Shaping a nanobody against a Helicobacter carrier-like protein

Look first at an aspartate, a negative charge on a helix with a phenylalanine and a leucine for neighbours. It belongs to our target, a putative Se/S carrier protein-like domain-containing protein from Helicobacter sp. MIT 99-5507.

Here is the target: MQKKKNKAMKGYLIFDVDFYAFQVEKLLKQSKISHKITTIPREISSDCGIAIYIDDFSLVDLLLTNYNIPYKFKEIKN

And here is the starting binder, a nanobody: QVQLVESGGGLVQAEGSLRLSCLVSGDTSDSDIMGWYRQAPGKQREFVARILSGGSINYADSVRGRFTISKDNSKKTLYLQMGSLQPEDTAVYYCRLIDGSNYWGQGTQVTVSS

Computed backbone of the complex, before any changes:
Amino acid sequence: MQKKKNKAMKGYLIFDVDFYAFQVEKLLKQSKISHKITTIPREISSDCGIAIYIDDFSLVDLLLTNYNIPYKFKEIKN
Amino acid sequence: QVQLVESGGGLVQAEGSLRLSCLVSGDTSDSDIMGWYRQAPGKQREFVARILSGGSINYADSVRGRFTISKDNSKKTLYLQMGSLQPEDTAVYYCRLIDGSNYWGQGTQVTVSS
């Protein structure tokens, strides 16, 4: 059957400034969305900064859009 | 300085097909997410399909099996091939790019008559 459910897109939310990372952490906690605060992985950027690991991008897509929060997302594939 | 321009919408009969295009102008990064969203009259904008720079693809359950998202990096164009169209697919379809900011096109109308 070709109508498989989507694979969860996991990866890192990355922000130009830490203020946005803290804003997003608050929204994710309020929405009870699983996440982990971490540093930006070195293979993504040499810059210091906060990243947020998420298990499923689909859970945050429109939430972050509704609050007009700028971010990048780097998917992790296994 | 990123702009998205949709095209390919129109009026089509049920069970018909359309292909939407979204031309991206400006500079983007390797970490972008592109997708299609739609908004029917009186409803909230909803997700249709997305493709990540690494090639991962998601579809909304209502379109999986009928719609296909793809992109051509050499033409800087995102596509949505829409098949087996039904009246409930009638909406304004928006192209979206997520790359540090959220970029939206102005939308293209798709109307499916019975």
């Amino acid at each position: 059957m070709q109508k498989k459910k989507n694979k969860a897109m996991k990866g890192y939310l990355i922000f130009d400034v830490d203020f946005y990372a803290f804003q997003v952490e608050k929204l994710l906690k309020q929405s009870k969305i699983s996440h982990k605060i971490t540093t930006i992985p070195r293979e993504i950027s040499s810059d210091c900064g906060i990243a947020i690991y998420i298990d499923d991008f689909s859970l945050v897509d429109l939430l972050l859009t509704n609050y007009n929060i700028p971010y990048k997302f780097k998917e992790i594939k296994n | 300085q990123v702009q998205l321009v949709e095209s390919g919408g129109g009026l089509v009969q049920a069970e018909g097909s359309l292909r939407l295009s979204c031309l991206v102008s400006g500079d983007t990064s390797d970490s972008d997410i592109m997708g299609w969203y739609r908004q029917a009259p009186g409803k909230q904008r909803e997700f249709v399909a997305r493709i990540l720079s690494g090639g991962s693809i998601n579809y909304a359950d209502s379109v999986r099996g009928r719609f296909t998202i793809s992109k051509d990096n050499s033409k800087k164009t995102l596509y949505l091939q829409m098949g087996s169209l039904q009246p409930e697919d009638t909406a304004v379809y928006y192209c979206r790019l997520i790359d540090g900011s959220n970029y939206w096109g102005q939308g293209t109308q798709v109307t499916v008559s019975s």

Every structure and effect I describe comes from computer prediction, with no experiment to confirm it. Numbering runs sequentially along each chain and follows no antibody scheme.

That aspartate is the target's D61, and the binder's R50 and R96 both start out in salt bridges with it. Nearby, the target offers a strand around F73 and E75, and a loop from K4 to M9. Mutations are always in the binder, and each mutant is made from, and compared with, the best design so far.

We begin with L52R/S56H/N58I/I98M. In CDR2, L52 packs on the target's M9, F73 and E75, S56 hydrogen-bonds to E75, and N58 rests on N6 and M9. In CDR3, I98 lies against the target's Y71. The mutant is predicted to bind much as before, so we keep the original. The binder shifts: R52 forms a salt bridge with E75 and M98 reaches the target's F57 and F73, but H56 and I58 only graze the loop, where backbone hydrogen bonds are lost. Gains and losses probably cancel.

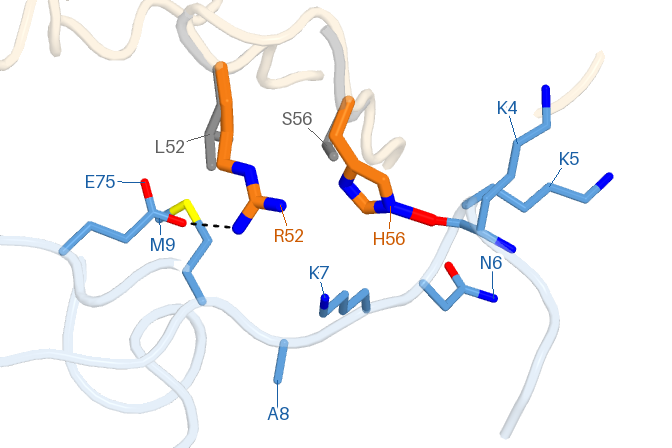
L52R and S56H by target residues K4 to M9 and E75, the old binder laid onto the new pose, with old side chains gray, new ones orange and target residues blue. Throughout, dashed lines are the polar contacts of just the one model drawn; the description keeps to bonds found in a majority of the models.

Now R50N/R96W. Both arginines pair with the target's D61; R50, in CDR2, also packs on M9 and F57, while R96, in CDR3, hydrogen-bonds to T65. The modelled binder holds on far more loosely, and we drop it. No reliable pose emerges, but removing both of the aspartate's positive partners is a plausible cause.

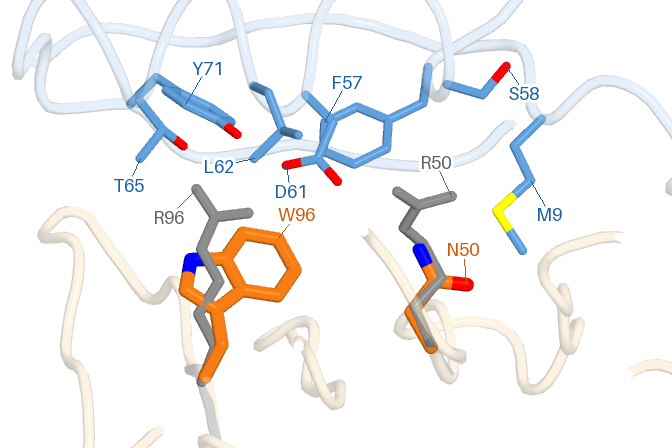
R96W and R50N laid onto the earlier pose, near target M9, F57, D61 and T65.

Take S101A/N102R, in CDR3. S101 just brushes the target's Y71, and N102 its T65 and I69. Predicted binding suffers. The model cannot place this mutant with confidence, and such faint original contacts do not explain the loss.

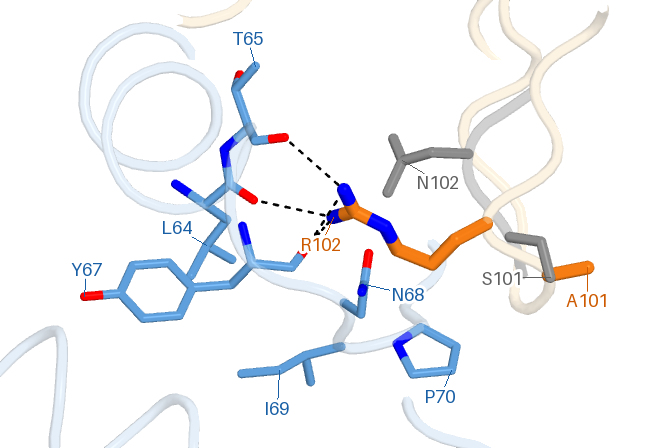
N102R and S101A near target T65, I69 and P70.

Consider S29P/R50P/Y59I/R96Y. S29, in CDR1, skims the target's K72, the backbone of Y59 bonds to N6, and the two arginines hold D61. The computed effect is strongly detrimental, with no trustworthy pose. Both salt bridges are removed again, and proline may distort the binder's strand, though we cannot apportion blame.

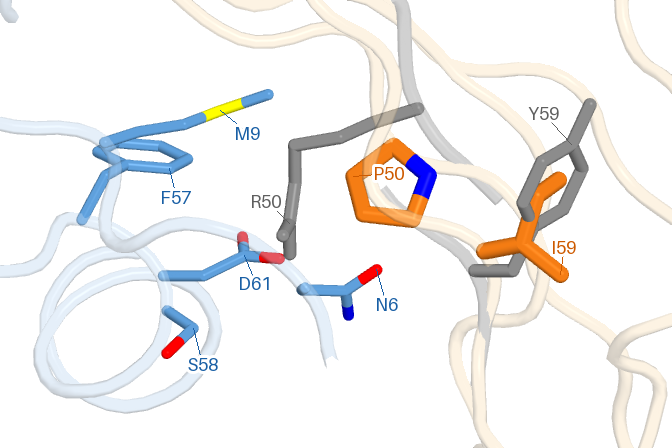
R50P and Y59I laid onto the earlier pose, near target N6, M9, F57 and D61.

R50Y changes only the arginine lying across the target's M9, F57 and D61. This mutant is predicted to bind less avidly. Its pose is uncertain, but I infer that an aromatic ring is a poor substitute for a flexible, positive side chain beside the aspartate.

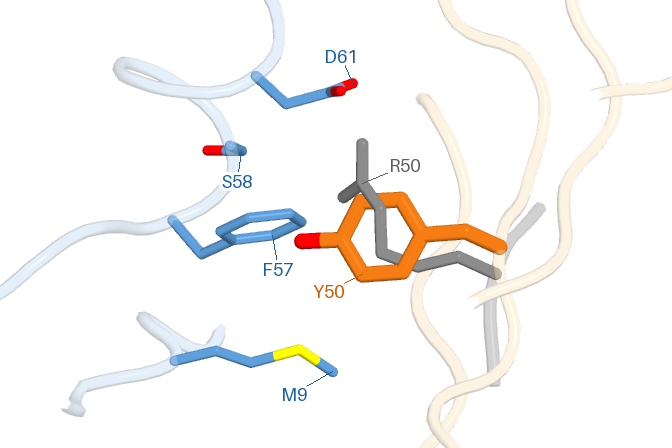
R50Y near target M9, F57, S58 and D61.

With L52M/Y59L we alter the leucine on the target's M9, F73 and E75, and the tyrosine whose backbone bonds to N6. The predicted grip is about as tight, and we stay with the starting design. M52 still covers M9 and F73, and L59 keeps the bond, which needs no particular side chain. That probably explains the tolerance.

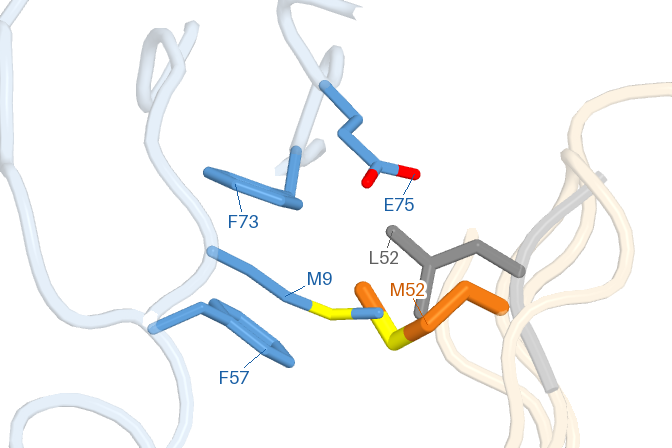
L52M near target M9, F57, F73 and E75.

G100R replaces a CDR3 glycine that pairs backbone to backbone with the target's Y71. In the prediction, binding weakens, and no dependable pose is found. Perhaps a positive charge is unwelcome so near the target's K72.

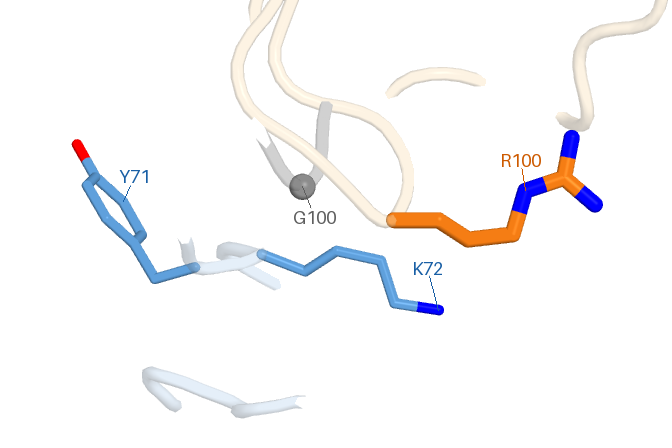
G100R near target Y71 and K72.

N58D puts a charge on the CDR2 residue resting against the target's N6 and M9. The computed effect is favorable, and this becomes the best design so far. The binder's D58 stays on M9 and hydrogen-bonds to the target's S58, as R50 now does too. These bonds may outweigh the contacts lost with the target's L62 and T65.

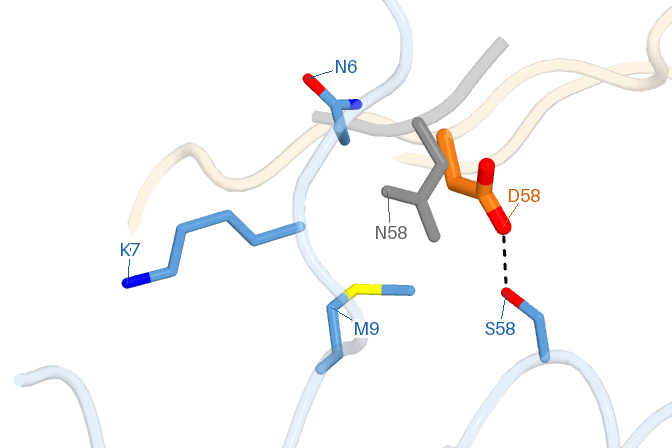
N58D near target N6, K7, M9 and S58.

On that background comes L52R/S56R, replacing the leucine on the target's M9, F73 and E75 and the serine bonded to E75. The mutant is expected to bind more avidly, and we carry both mutations forward. The pose shifts, with R52 forming a salt bridge to E75, packing on M9 and bonding to the backbone of K7 and A8. R56 lies against the target's K7 despite their like charges. Tying loop to strand through R52 looks useful, though two residues changed, and L52R brought no net gain in different company.

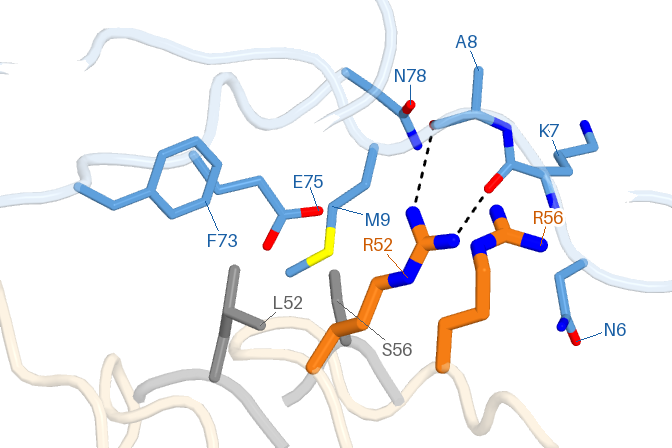
L52R and S56R near target K7, A8, M9, F73 and E75.

D58N restores the asparagine where, in this shifted pose, the aspartate packs on the target's N6. The modelled hold is looser, so D58 stays. N58 hardly reaches N6, and the binder's Y59 loses its bond there. The aspartate no longer bonds to the target's S58 in the best design so far, so its value may lie in charge, beside a lysine-rich loop.

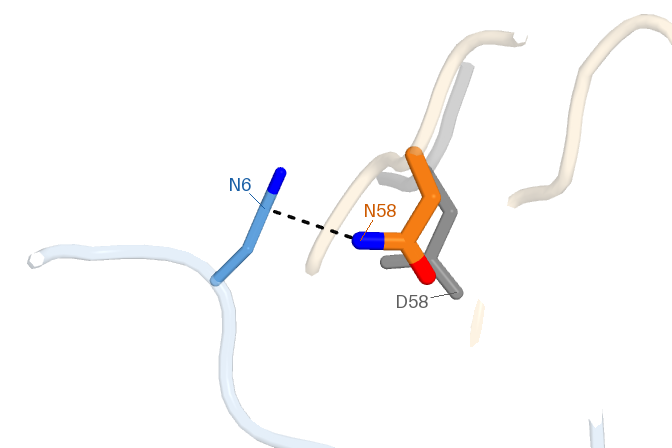
D58N beside target N6.

Next is I33L/S53V. I33, in CDR1, packs on the target's M9 and F73, and S53, in CDR2, hydrogen-bonds to E75. Binding is predicted to suffer, and we set the pair aside. L33 keeps only M9, while V53 touches the target's K77 and makes no bond to E75. Loosening the hold on the strand at two points is the likely cost.

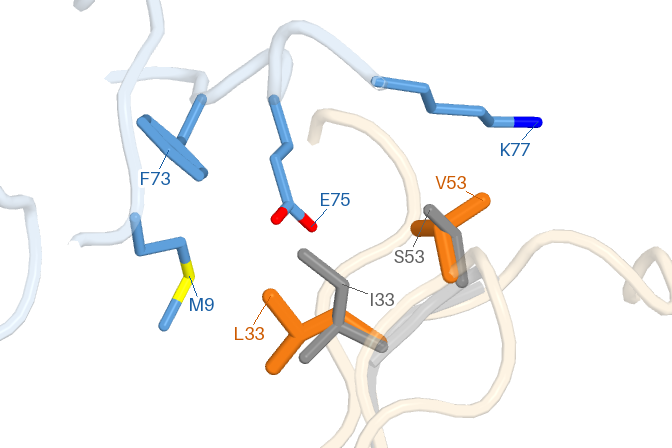
I33L and S53V near target M9, F73, E75 and K77.

N102K changes a CDR3 residue that now packs on the target's Y71 and bonds to its backbone. The modelled effect is detrimental. The lysine finds no lasting partner, and the binder's G100 loses a backbone pairing with the target's F73, suggesting that CDR3 is less firmly seated.

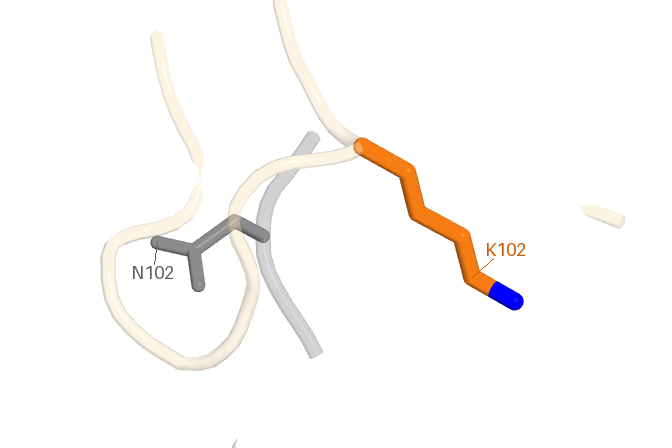
N102K, the old binder laid onto the new pose, with no target residue close enough to draw.

Now I33L/S53V/G100F/N102Y. I33 touches the target's M9 and F73, S53 bonds to E75, G100 pairs with the backbone of F73, and N102 holds Y71. This mutant is predicted to bind more avidly, and all four mutations go forward. F100 packs on the target's K72 and Y102 on P70, while the binder's D99 and S101 pair with the backbones of F73 and Y71, much as in a shared sheet. L33 sits on F73, and V53 bonds to E75 through its backbone. Since I33L/S53V alone was unfavorable, the aromatic pair probably drives the gain, by itself or by changing how the other two fit.

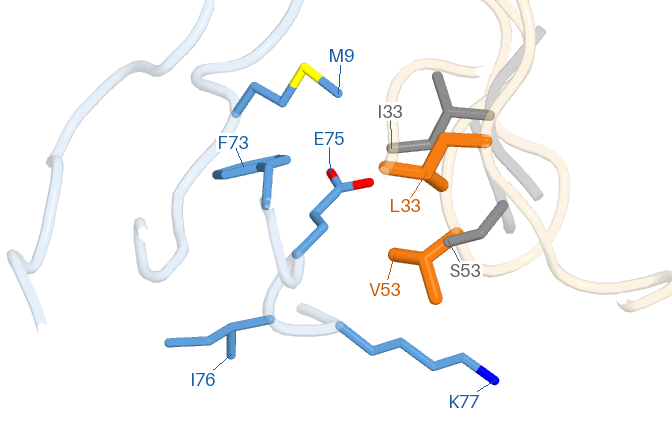
I33L and S53V near target M9, F73, E75, I76 and K77.

D58E lengthens the acid that rests on the target's N6. The computed grip loosens, and we keep the aspartate. E58 merely brushes the target's K7 and M9, and the binder's Y59 and R64 both lose their bonds to N6. Charge alone seems insufficient; length matters too.

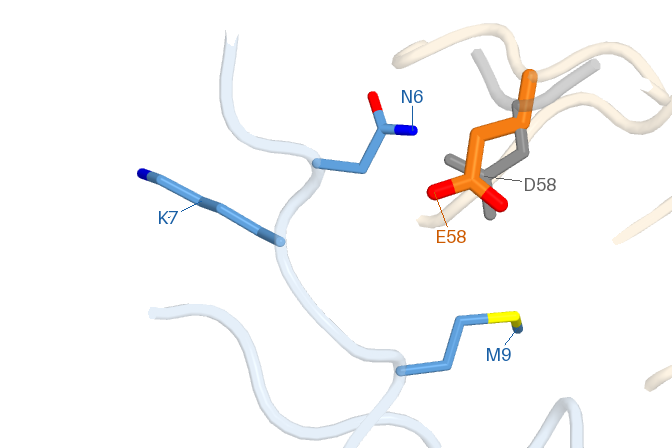
D58E near target N6, K7 and M9.

R52L returns leucine to the position linking the target's E75, M9 and the backbone of K7 and A8. Predicted binding suffers badly. The pose moves and L52 retains only M9. The binder's R56 takes over bonds to K7 and E75, apparently without making up the loss. Leucine served in the starting pose, but this arrangement seems to depend on arginine.

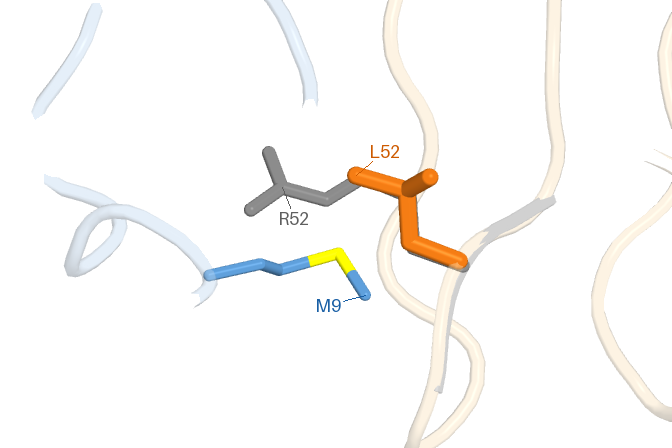
R52L beside target M9, the old binder laid onto the new pose.

In L33R/R50W, the outgoing leucine packs on the target's F73, and the outgoing arginine now only on M9. The computed effect is severely unfavorable. R33 forms a salt bridge with the target's E75, and W50 spreads over M9, F57, S58 and D61, but the binder's R52 loses its bond to A8 and its packing on E75. The new contacts may come at the expense of more valuable ones.

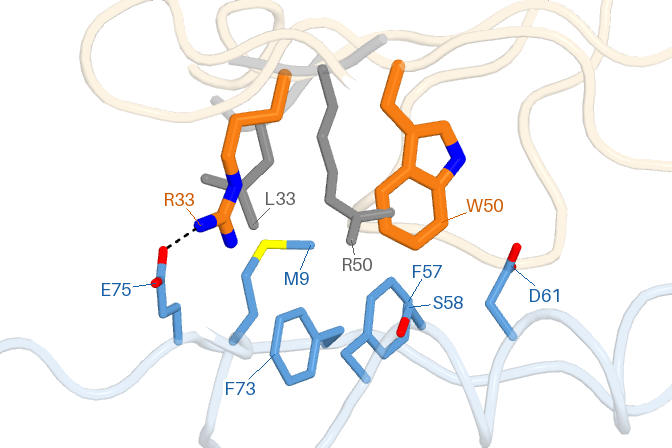
R50W and L33R near target M9, F57, D61, F73 and E75.

Then R50Y/S101I. R50 touches the target's M9, while S101 packs on P70 and Y71 and bonds to the backbone of I69 and Y71. The mutant is expected to bind far less avidly, and the model settles on no convincing pose. R50Y was already unfavorable alone, and isoleucine lacks the serine's hydroxyl, so both could contribute.

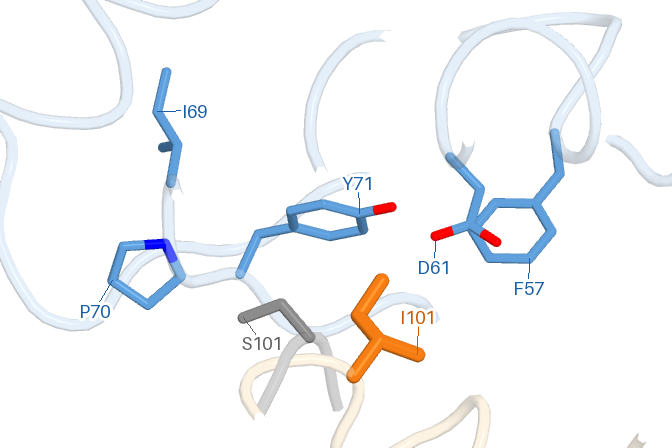
S101I near target I69, P70 and Y71.

L33V/F100D alters the leucine on the target's F73 and the phenylalanine on K72. The predicted hold is looser, so neither is kept. V33 has no stable contact, and D100 still touches K72 but forms no salt bridge. The binder's I98 and S101 also lose their packing on the target's F57 and P70. Reduced hydrophobic contact is a likely reason.

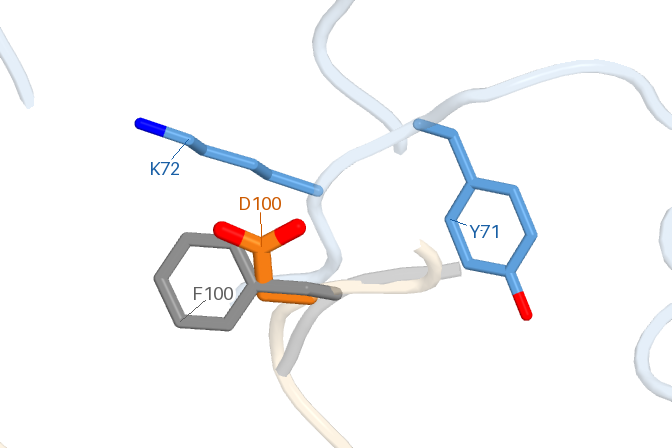
F100D near target Y71 and K72.

R52W swaps out the arginine that joins the target's E75 to the loop at K7, A8 and M9. Modelled binding drops sharply. The binder shifts, with W52 packing on M9 and F73, and V53 loses its bond to E75. As with leucine, hydrophobic packing seems unable to replace the salt bridge and backbone bonds.

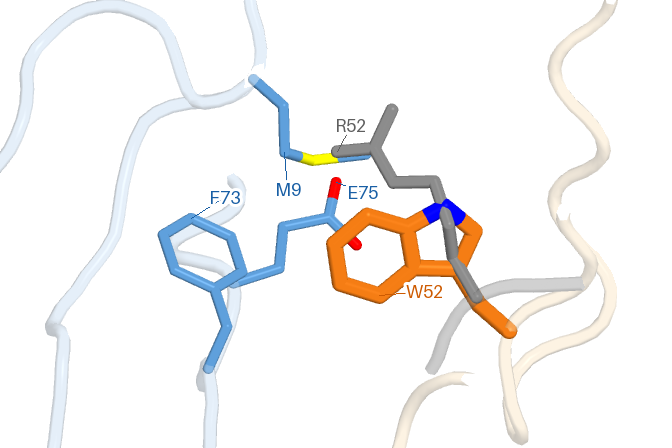
R52W near target M9, F73 and E75, the old binder laid onto the new pose.

The best design overall therefore carries I33L/L52R/S53V/S56R/N58D/G100F/N102Y. It is predicted to bind far better than the starting nanobody, with a confidently modelled interface.

Here is its sequence: QVQLVESGGGLVQAEGSLRLSCLVSGDTSDSDLMGWYRQAPGKQREFVARIRVGGRIDYADSVRGRFTISKDNSKKTLYLQMGSLQPEDTAVYYCRLIDFSYYWGQGTQVTVSS

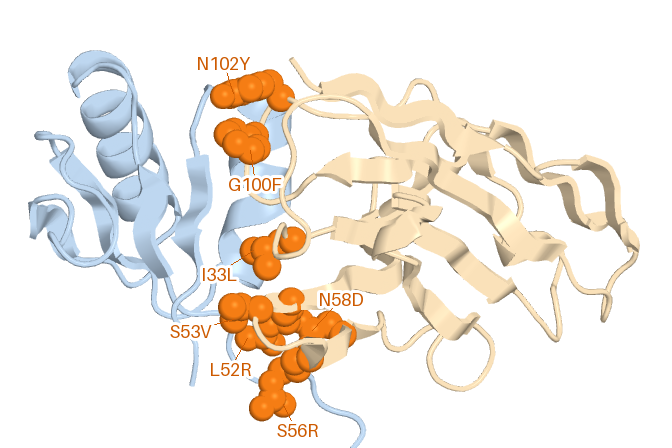
The final complex, with the target pale blue, the binder pale orange and side chains that differ from the start as orange spheres.

So what does this target want? The predictions favor arginine at binder position 52, spanning the target's E75 and the backbone of K7 and A8, and a short acid at 58 beside N6, which the binder's Y59 and R64 also hold. At the helix, they favor keeping the binder's R96 and Y37 on the target's D61, although neither was changed alone. They also favor arginine at 50, even where it only packs on M9.

Along the target's P70 to F73, the predictions favor backbone pairing with CDR3, with serine at 101 between aromatic residues at 100 and 102. Leucine at 33 and valine at 53 come out ahead only alongside those aromatics. The predictions argue against replacing R50, putting hydrophobic residues at 52 once that arginine is seated, using asparagine or glutamate at 58, and placing positive charges at 100 or 102.